Fitting an antibody to a charged surface of Cmr5

How does an antibody grip a site where arginines sit beside acidic residues and much of the surface is loop? It must accommodate both charges and replace the hydrogen bonds that water would otherwise supply. Here the target is Cmr5, a CRISPR type III-B/RAMP module-associated protein from Sulfolobaceae, and the binder is an antibody Fv.

Target sequence: MSTQQSSNEKLLDVATIIAISASRPAGRDAGPSVDSSTINNLLTFIQSRRDVNELLAFIMRQTGRGEIDQNTGKLLLQHLRGLSPDKAIQLLGYVKWIYETLTSRDIKMDRSKLNSVKTFSELVELIAKG

Starting design: VH: QVQLVQSGAEVKKPGSSVKVSCKASGYNFTKYAISWVRQAPGQGLEYLGYILPKKDETNYNEKFKGRVTITADKSTSTAYMELSSLRSEDTAVYYCARLIVDFNNLNDEGVWGQGTMVTVSS VL: DVVMTQSPLSLPVTLGQPASISCRSSQSLVDEYGDNVLNWFQQRPGQSPRRLIYKASDRDSGVPDRFSGSGSGTDFTLKISRVEAEDVGVYYCMQLNHDEDTFGQGTKLEIK

A model of the two together, with the target as the first chain:
């Protein structure tokens, strides 16, 4: 059994939870609670700075400013802490892809089930059902 | 701490307009809608509309559509509500409030301004 | 147009006894994410309203646990397990799921 496959599976599961939180609208007719530009900035930040502790400090600032909602900020801090820069880039790349899936108007799913989704496999199943 | 501070009381003649301001502090002004609600003396709460400053998107109670205009100035973190063609029945306390809940904000609090009394009399 | 109907409109209660307020919506308040988008507000005499409950059942910060909300879809209830003197005021339900946000008429709670 491949340790690499298990590691990617864990990062995808974490990315799913983060992306569900970040994509949730802040209210009726509001956009996602975290803008796509904010997610892109986190990815650009770690790609350039390659220091996870600096990324954590930046996330704390962005959460305090309201650019990242408090639930998403908590998840990011919990799951990025202790990662290498390469793993942090990988995690945030997965968050970006899943976030774009969840915010797409063309992808159908029963969104009332998203709060109970805990893994990437569960999200795939939810989307496959339409 | 989240605060909404409104402009002072106004006395207006019928047929005129009033513009009430609501200055927000302690949070990201552009992220959350600001709603406007009024309460006539001895009466219940009545929704007027809201604005989401980030998108400059508004929603109005149909009863007031055409008489109410809600705007926001992001540079001053201030929302405004203007009610035109005033009548005596528009006499009320006017509130701004954050009524729409952010389900991802662990510290979200429903915050109301202190109210602005608008009296319409000849 | 969503109509919010509260009952009773007047609620005299003996101190220490429970109180129950009903709110009925003409349309479902369940949103796309499965949440009931209904708030309860308390307005004490001479004060601005205060949010007590959001999502039909979640207590706001600093709200005593004697307040509870329940219900789903179109029928909702606010309960006070033991009424205290500070609970005097008017209680409003409000729906936020549809384009025109609307309040119930209010329920005036008094100590008898």
């Amino acid at each position: 059994m491949s340790t690499q496959q298990s590691s990617n599976e864990k990062l995808l599961d974490v990315a799913t939870i983060i992306a569900i939180s970040a994509s949730r609208p802040a209210g009726r007719d509001a956009g996602p609670s975290v803008d796509s530009s904010t997610i892109n900035n986190l990815l650009t930040f770690i790609q350039s700075r390659r220091d996870v502790n600096e990324l954590l400090a930046f996330i704390m600032r962005q959460t305090g400013r309201g650019e990242i909602d408090q639930n998403t900020g908590k998840l990011l801090l919990q799951h990025l802490r202790g990662l290498s820069p390469d793993k942090a880039i990988q995690l945030l790349g997965y968050v970006k892809w899943i976030y774009e899936t969840l915010t797409s108007r063309d992808i159908k799913m029963d969104r009332s089930k998203l709060n109970s989704v805990k893994t990437f496999s569960e999200l795939v199943e939810l989307i496959a059902k339409g | 701490q989240v605060q909404l501070v409104q402009s002072g009381a106004e006395v207006k003649k019928p047929g005129s307009s009033v513009k009430v301001s609501c200055k927000a502090s302690g949070y990201n002004f552009t992220k959350y809608a600001i709603s406007w609600v009024r309460q006539a003396p001895g009466q219940g709460l009545e929704y007027l509309g809201y604005i989401l400053p980030k998108k400059d998107e508004t929603n109005y109670n149909e009863k007031f559509k055409g008489r109410v205009t809600i705007t926001a100035d992001k540079s001053t973190s201030t929302a405004y509500m203007e009610l035109s063609s005033l009548r005596s029945e528009d006499t009320a306390v006017y509130y701004c409030a954050r009524l729409i809940v952010d389900f991802n904000n662990l510290n979200d609090e429903g915050v109301w301004g202190q109210g602005t009394m608008v009296t319409v009399s000849s | 147009d969503v109509v919010m109907t509260q009952s009773p409109l007047s609620l005299p209660v003996t101190l220490g006894q429970p109180a129950s307020i009903s709110c009925r919506s003409s349309q479902s308040l369940v949103d796309e994410y499965g949440d009931n988008v209904l708030n309860w507000f308390q307005q004490r005499p001479g004060q601005s309203p205060r949010r007590l409950i959001y999502k039909a059942s979640d207590r706001d910060s600093g709200v005593p646990d004697r307040f509870s909300g329940s219900g789903s879809g179109t029928d909702f209830t606010l309960k006070i397990s033991r009424v205290e003197a500070e609970d005097v005021g008017v209680y409003y339900c409000m729906q936020l799921n549809h384009d025109e946000d609307t309040f119930g008429q209010g329920t005036k709670l008094e100590i008898k």

All structures and binding changes here are computed, not measured. Binder residues are marked heavy or light, and numbering runs sequentially along each chain. Each mutant is made from, and compared with, the best design so far.

Q: Light G34 only grazes target S112. In which direction does light G34L push binding?

A: Sharply downward, by prediction. The mutant cannot be placed reliably on the target. This loop may need glycine's small size or backbone freedom, and the starting design stays.

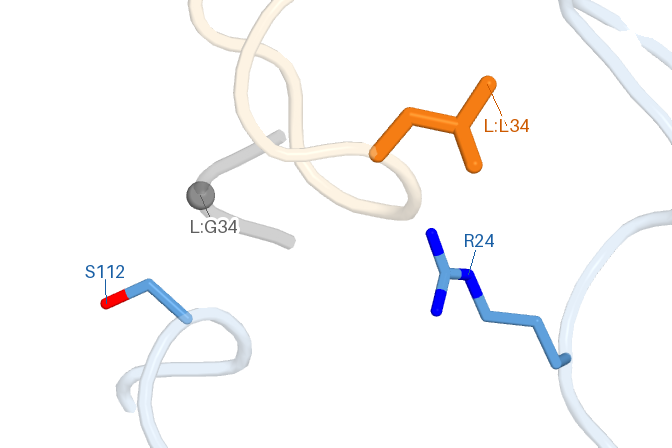
Light G34L is overlaid on the earlier pose near target R24 and S112, with the old side chain gray, the new one orange and target residues blue. Throughout, dashed lines are the polar contacts of just the one model drawn; the text counts only contacts that most of the models share.

Q: Heavy Y50 hydrogen-bonds to target D29, and the backbone of light L96 to target R28. Does binding get better or worse with heavy Y50Q and light L96Q?

A: Better, as modelled, and both are carried forward. Heavy Q50 hydrogen-bonds to target R28, light Q96 keeps the backbone bond, and heavy N28 now rests against target G66. Glutamine may suit the arginine, but neither mutation can be credited alone.

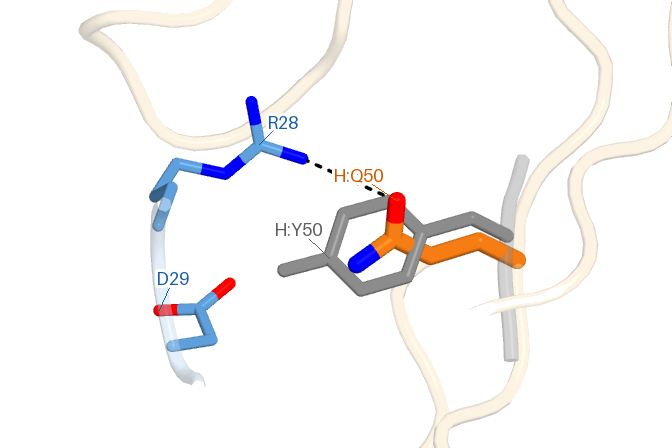
Heavy Y50Q is shown with target R28 and D29.

Q: Light D31 brushes target R24, while light Y33 lies against target R24, P25, R111 and L114. With light D31G and Y33K, would the binder hold more firmly?

A: No, far less firmly, by prediction, so both are dropped. No dependable pose emerges. Trading a broad ring for a positive charge near two arginines is a plausible cause, though losing the aspartate may also matter.

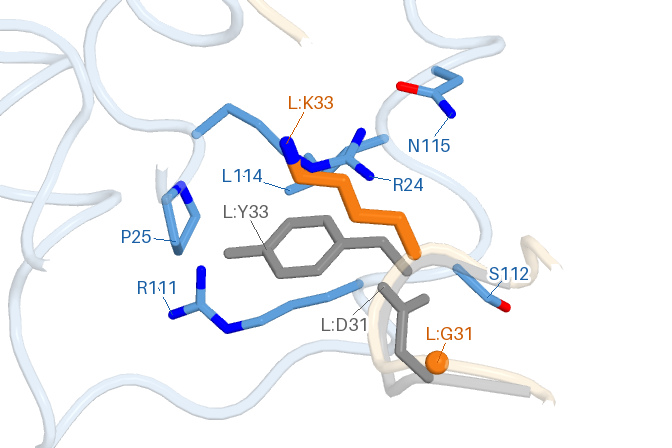
Light Y33K and D31G are overlaid on the earlier pose near target R24, P25, R111 and L114.

Q: Heavy N104 hydrogen-bonds to target S33 and the backbones of S21 and N71, and touches target D69. Light D31 skims target R24. Do heavy N104E and light D31N make a stronger binder or a weaker one?

A: A much weaker one is predicted, and neither is kept. The pose is uncertain. A longer, charged glutamate may fit poorly beside target D69, but the light mutation could share the blame.

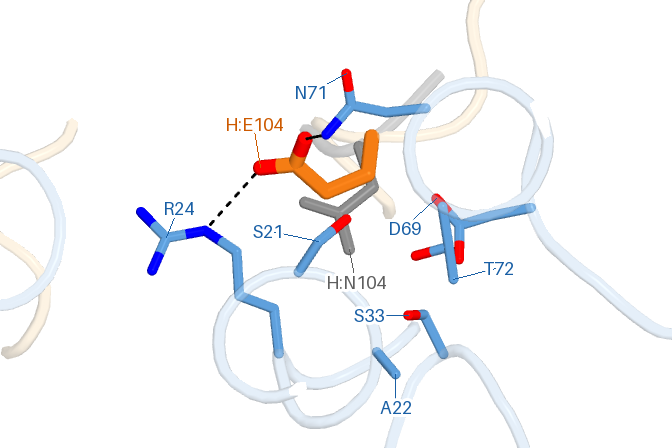
Heavy N104E is shown among target S21, S33, D69 and N71.

Q: Heavy E57 just reaches target D29, and the backbone of light Q96 bonds to target R28. Could heavy E57K and light Q96L give a tighter hold?

A: Yes, the computed hold is tighter, and both are carried forward. Heavy K57 meets target D29 in a salt bridge, while the restored light L96 keeps the backbone bond. Removing an acid near another acid may help, although the two mutations are not tested separately.

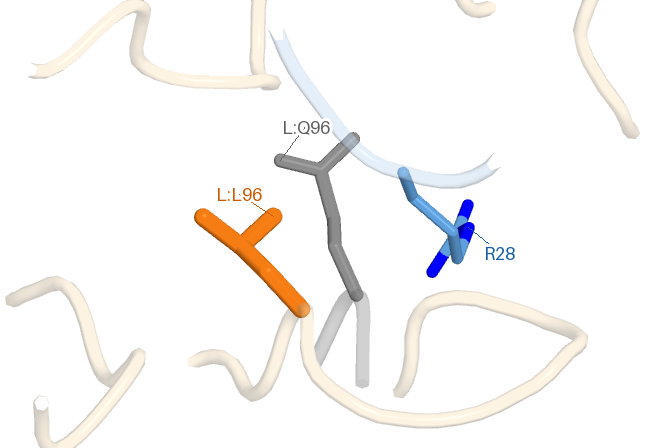
Light Q96L is shown beside target R28.

Q: Heavy F103 leans on target R24. Could heavy F103P boost binding?

A: Yes, a boost is predicted, and this becomes the best design so far. Proline touches the same arginine, so the contacts do not explain the gain. It may stiffen the third heavy-chain binding loop, CDR-H3, in a useful shape.

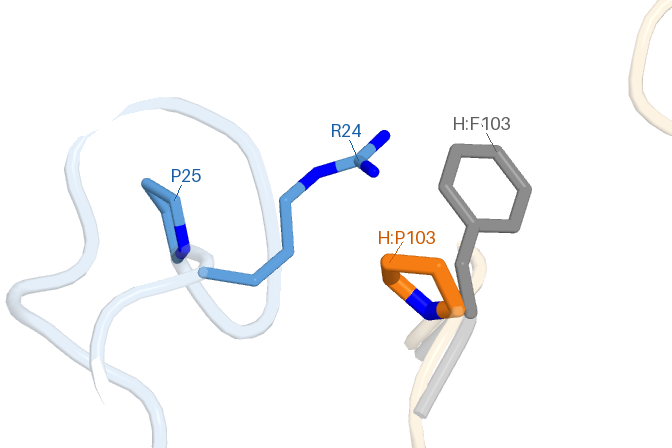
Heavy F103P is shown with target R24 and P25.

Q: Heavy Q50 now only grazes target R28, to which the backbone of light H98 bonds. Which way do heavy Q50D and light H98Y push binding?

A: Nowhere much; predicted binding stays put, and neither is adopted. Light Y98 keeps the backbone bond, and heavy K31 gains contacts with target S33 and G66. Heavy D50 forms a salt bridge with target R28 but sits near target D29, so attraction and repulsion may cancel.

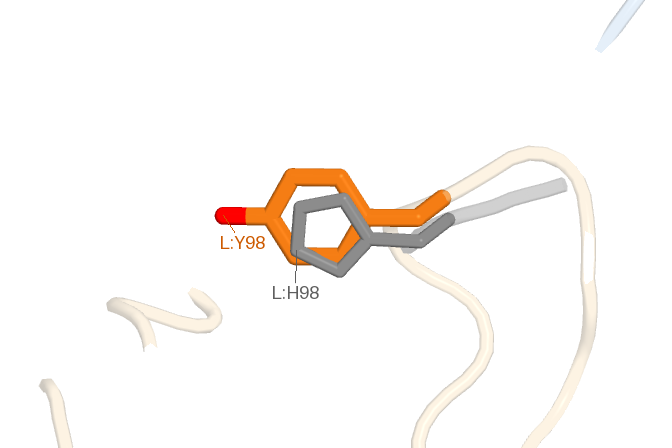
Light H98Y is shown with no target residue near enough to draw.

Q: Heavy Y32 has no lasting target contact, while heavy N107 holds target Q70 through packing and hydrogen bonds. Is binding better or worse with heavy Y32T and N107P?

A: Worse, as computed, so both are dropped. Neither new residue steadily touches the target. Contacts shift elsewhere too: heavy K57 and light D101 lose salt bridges, while light D99 gains one. Proline cannot donate hydrogen bonds, which may contribute, though the threonine could act indirectly.

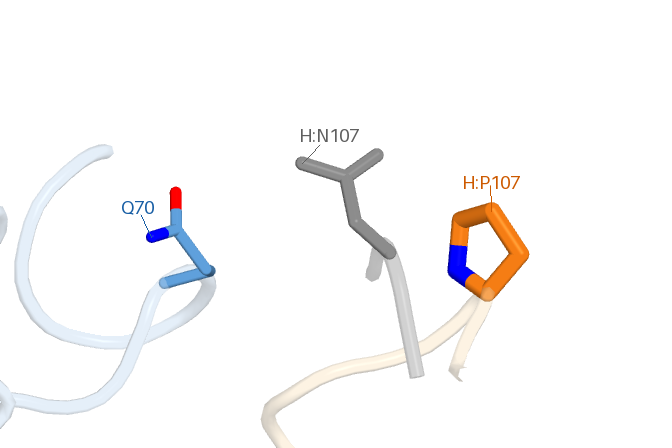
Heavy N107P is shown beside target Q70.

Q: Heavy N105 makes only glancing contact with target Q70. Would the binder hold more firmly with heavy N105G?

A: No, the predicted hold is far weaker, and asparagine stays. The glycine makes no steady contact, and heavy D102 loses its packing against target A26. These small changes hardly explain the drop; perhaps glycine makes CDR-H3 too flexible.

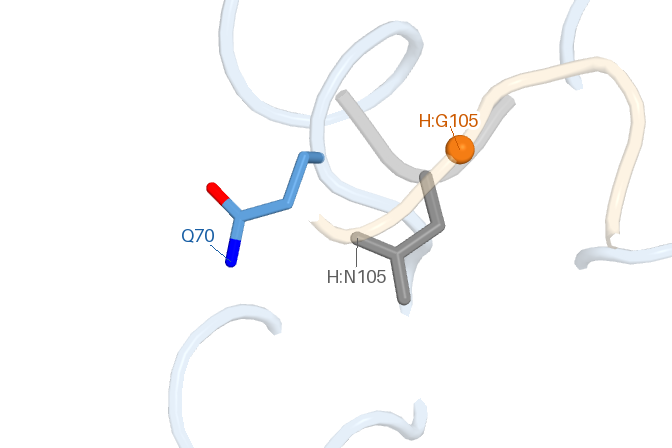
Heavy N105G is shown near target Q70.

Q: Heavy K31 lightly touches target A26, S33, G66 and D69, and light D99 brushes target R28. Do heavy K31T and light D99F make a stronger binder or a weaker one?

A: A far weaker one, by prediction, and both are discarded. Heavy T31 rests on target G66, light F99 only skims target R28, and heavy I100 loses its packing against that arginine. Swapping an acid for a bulky ring there may be costly, but the cause is unresolved.

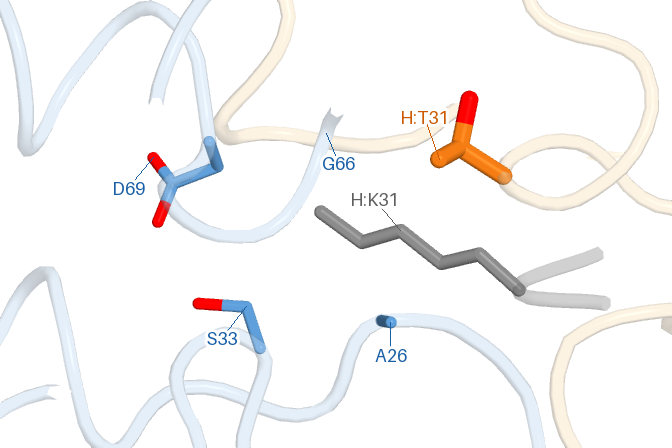
Heavy K31T is shown with target A26, S33, G66 and D69.

Q: Heavy P103 sits against target R24, and heavy N107 hydrogen-bonds to target Q70. Could heavy P103F and N107R tighten the hold?

A: No, the modelled hold is looser, so neither is kept. Heavy F103 scarcely reaches target R24, and heavy R107 touches target Q70 without the hydrogen bonds. Undoing the favorable proline could account for the loss, so arginine's share is unclear.

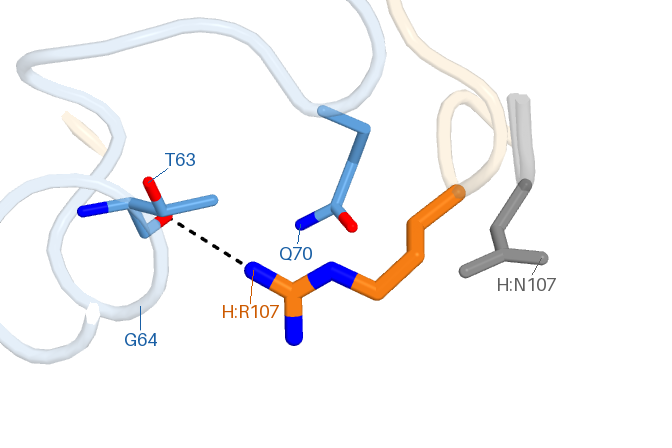
Heavy N107R is shown with target T63, G64 and Q70.

Q: Light D101 forms a salt bridge with target R28. Could light D101E boost binding?

A: No, it is expected to stay about level, and aspartate remains. The glutamate only grazes target R28, and heavy I100 loses its packing against target G27 and R28. These contacts may be dispensable while the negative charge remains nearby.

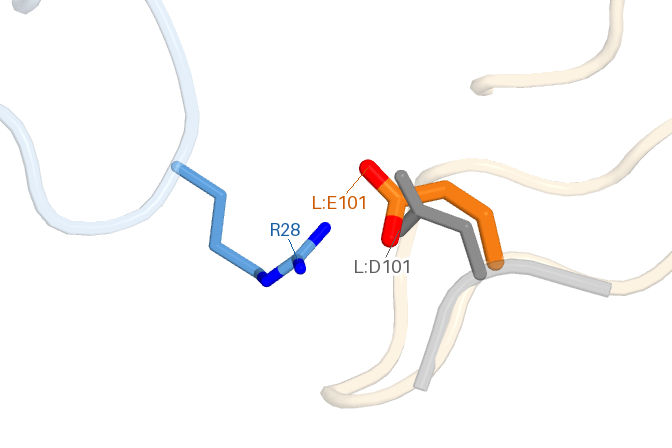
Light D101E is shown beside target R28.

Q: Heavy K57 lies against target D29 in a salt bridge. In which direction does heavy K57N push binding?

A: Neither way to speak of, by prediction, and lysine stays. Asparagine makes no steady target contact, so the bridge seems to add little. Any earlier benefit at this position more likely comes from removing glutamate.

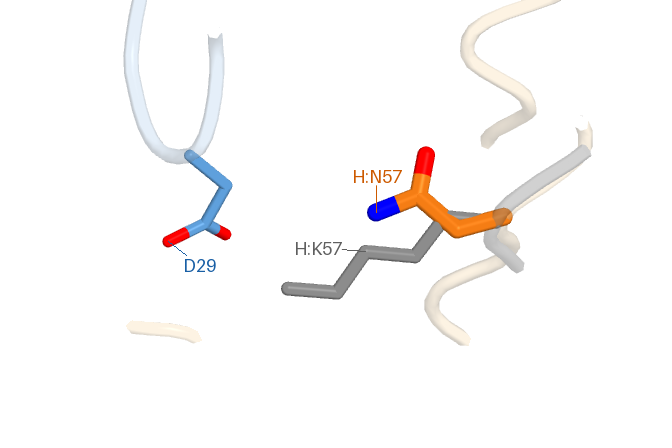
Heavy K57N is shown near target D29.

Q: Heavy N28 hydrogen-bonds to the backbone of target R65. Does binding get better or worse with heavy N28S?

A: Most likely neither, as modelled, so asparagine is retained. Serine merely brushes target R65 and G66, and heavy I100 loses its packing against target R28. The hydrogen bond appears to be a minor one.

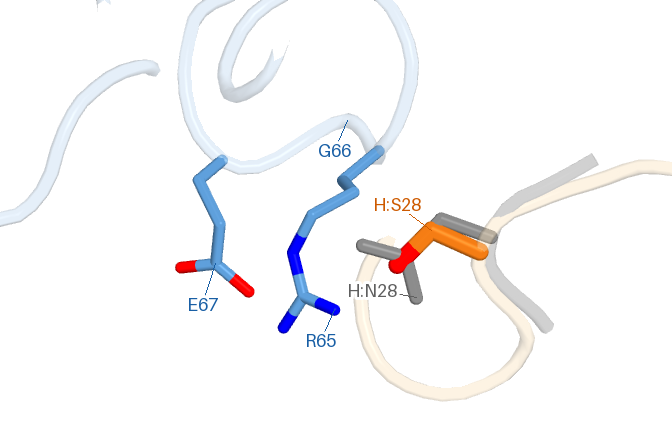
Heavy N28S is shown with target R65, G66 and E67.

Q: Heavy K57 pairs with the charge of target D29. Would the binder hold more firmly with heavy K57R?

A: No, about as firmly, by prediction, and lysine again stays. Arginine bonds to the backbone of target D29, and heavy K31 to that of target G66. This fits a position that accepts several polar, non-acidic side chains.

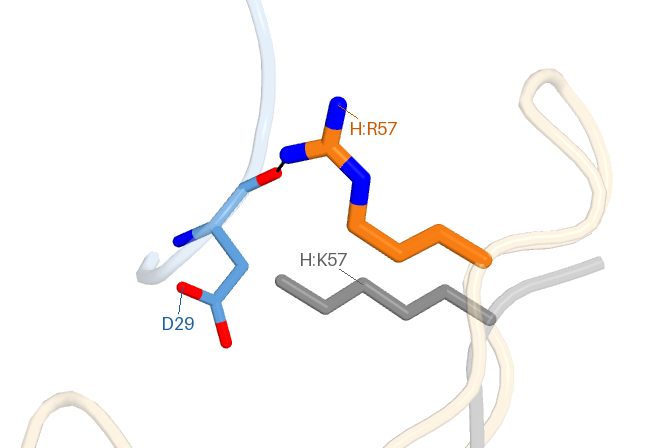
Heavy K57R is shown beside target D29.

Q: Heavy N104 hydrogen-bonds to target S21, D69 and N71. Light E32 forms a salt bridge with target R111 and a backbone bond with target S112. Do heavy N104L and light E32L make a stronger binder or a weaker one?

A: A much weaker one is computed, and both are rejected. No trustworthy pose remains. Leucine side chains offer neither hydrogen bonds nor charge, which probably matters at one or both positions.

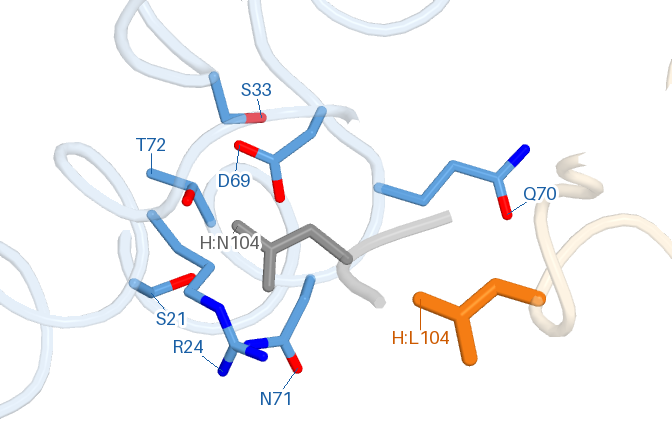
Heavy N104L is overlaid on the earlier pose near target S21, S33, D69 and N71.

The best design overall carries heavy Y50Q, E57K and F103P. It is predicted to bind far better than the start, with moderate confidence in its modelled interface.

Final design: VH: QVQLVQSGAEVKKPGSSVKVSCKASGYNFTKYAISWVRQAPGQGLEYLGQILPKKDKTNYNEKFKGRVTITADKSTSTAYMELSSLRSEDTAVYYCARLIVDPNNLNDEGVWGQGTMVTVSS VL: DVVMTQSPLSLPVTLGQPASISCRSSQSLVDEYGDNVLNWFQQRPGQSPRRLIYKASDRDSGVPDRFSGSGSGTDFTLKISRVEAEDVGVYYCMQLNHDEDTFGQGTKLEIK

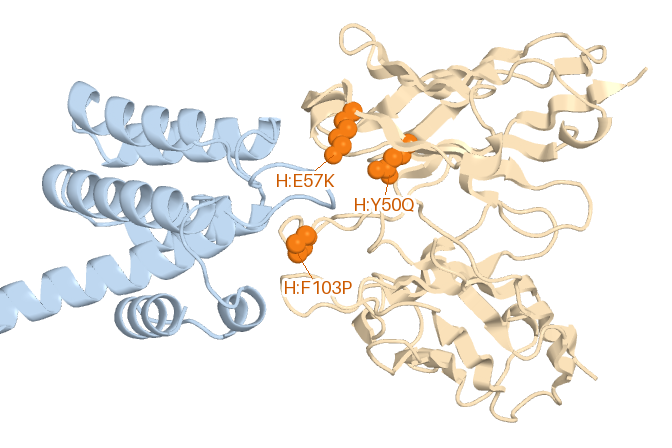
The final complex shows the target in pale blue, the binder in pale orange and side chains that differ from the start as orange spheres.

The predictions favor a well-shaped CDR-H3 with polar side chains. That means proline at heavy 103 against target R24, and asparagines at heavy 104 and 107 to bond with target S21 and D69 through N71. Heavy N105 is worth keeping despite its slight contact. On the light chain, they favor acidic E32 and D35 facing target R111 and R24, aromatic light Y33 against both arginines, and glycine at light 34. The evidence for heavy N104 and N107 and light E32 and Y33 comes from paired mutations, and that for light D35 from contacts alone.

Around target R28 and D29, the predictions allow more variety. They favor keeping the acids at light 99 and 101, glutamine or perhaps aspartate at heavy 50, and a polar, non-acidic residue at heavy 57. They argue against leucine's bulk at light 34 and glycine at heavy 105 and, less certainly, against positive charge at light 33 or greasy replacements for the polar contacts.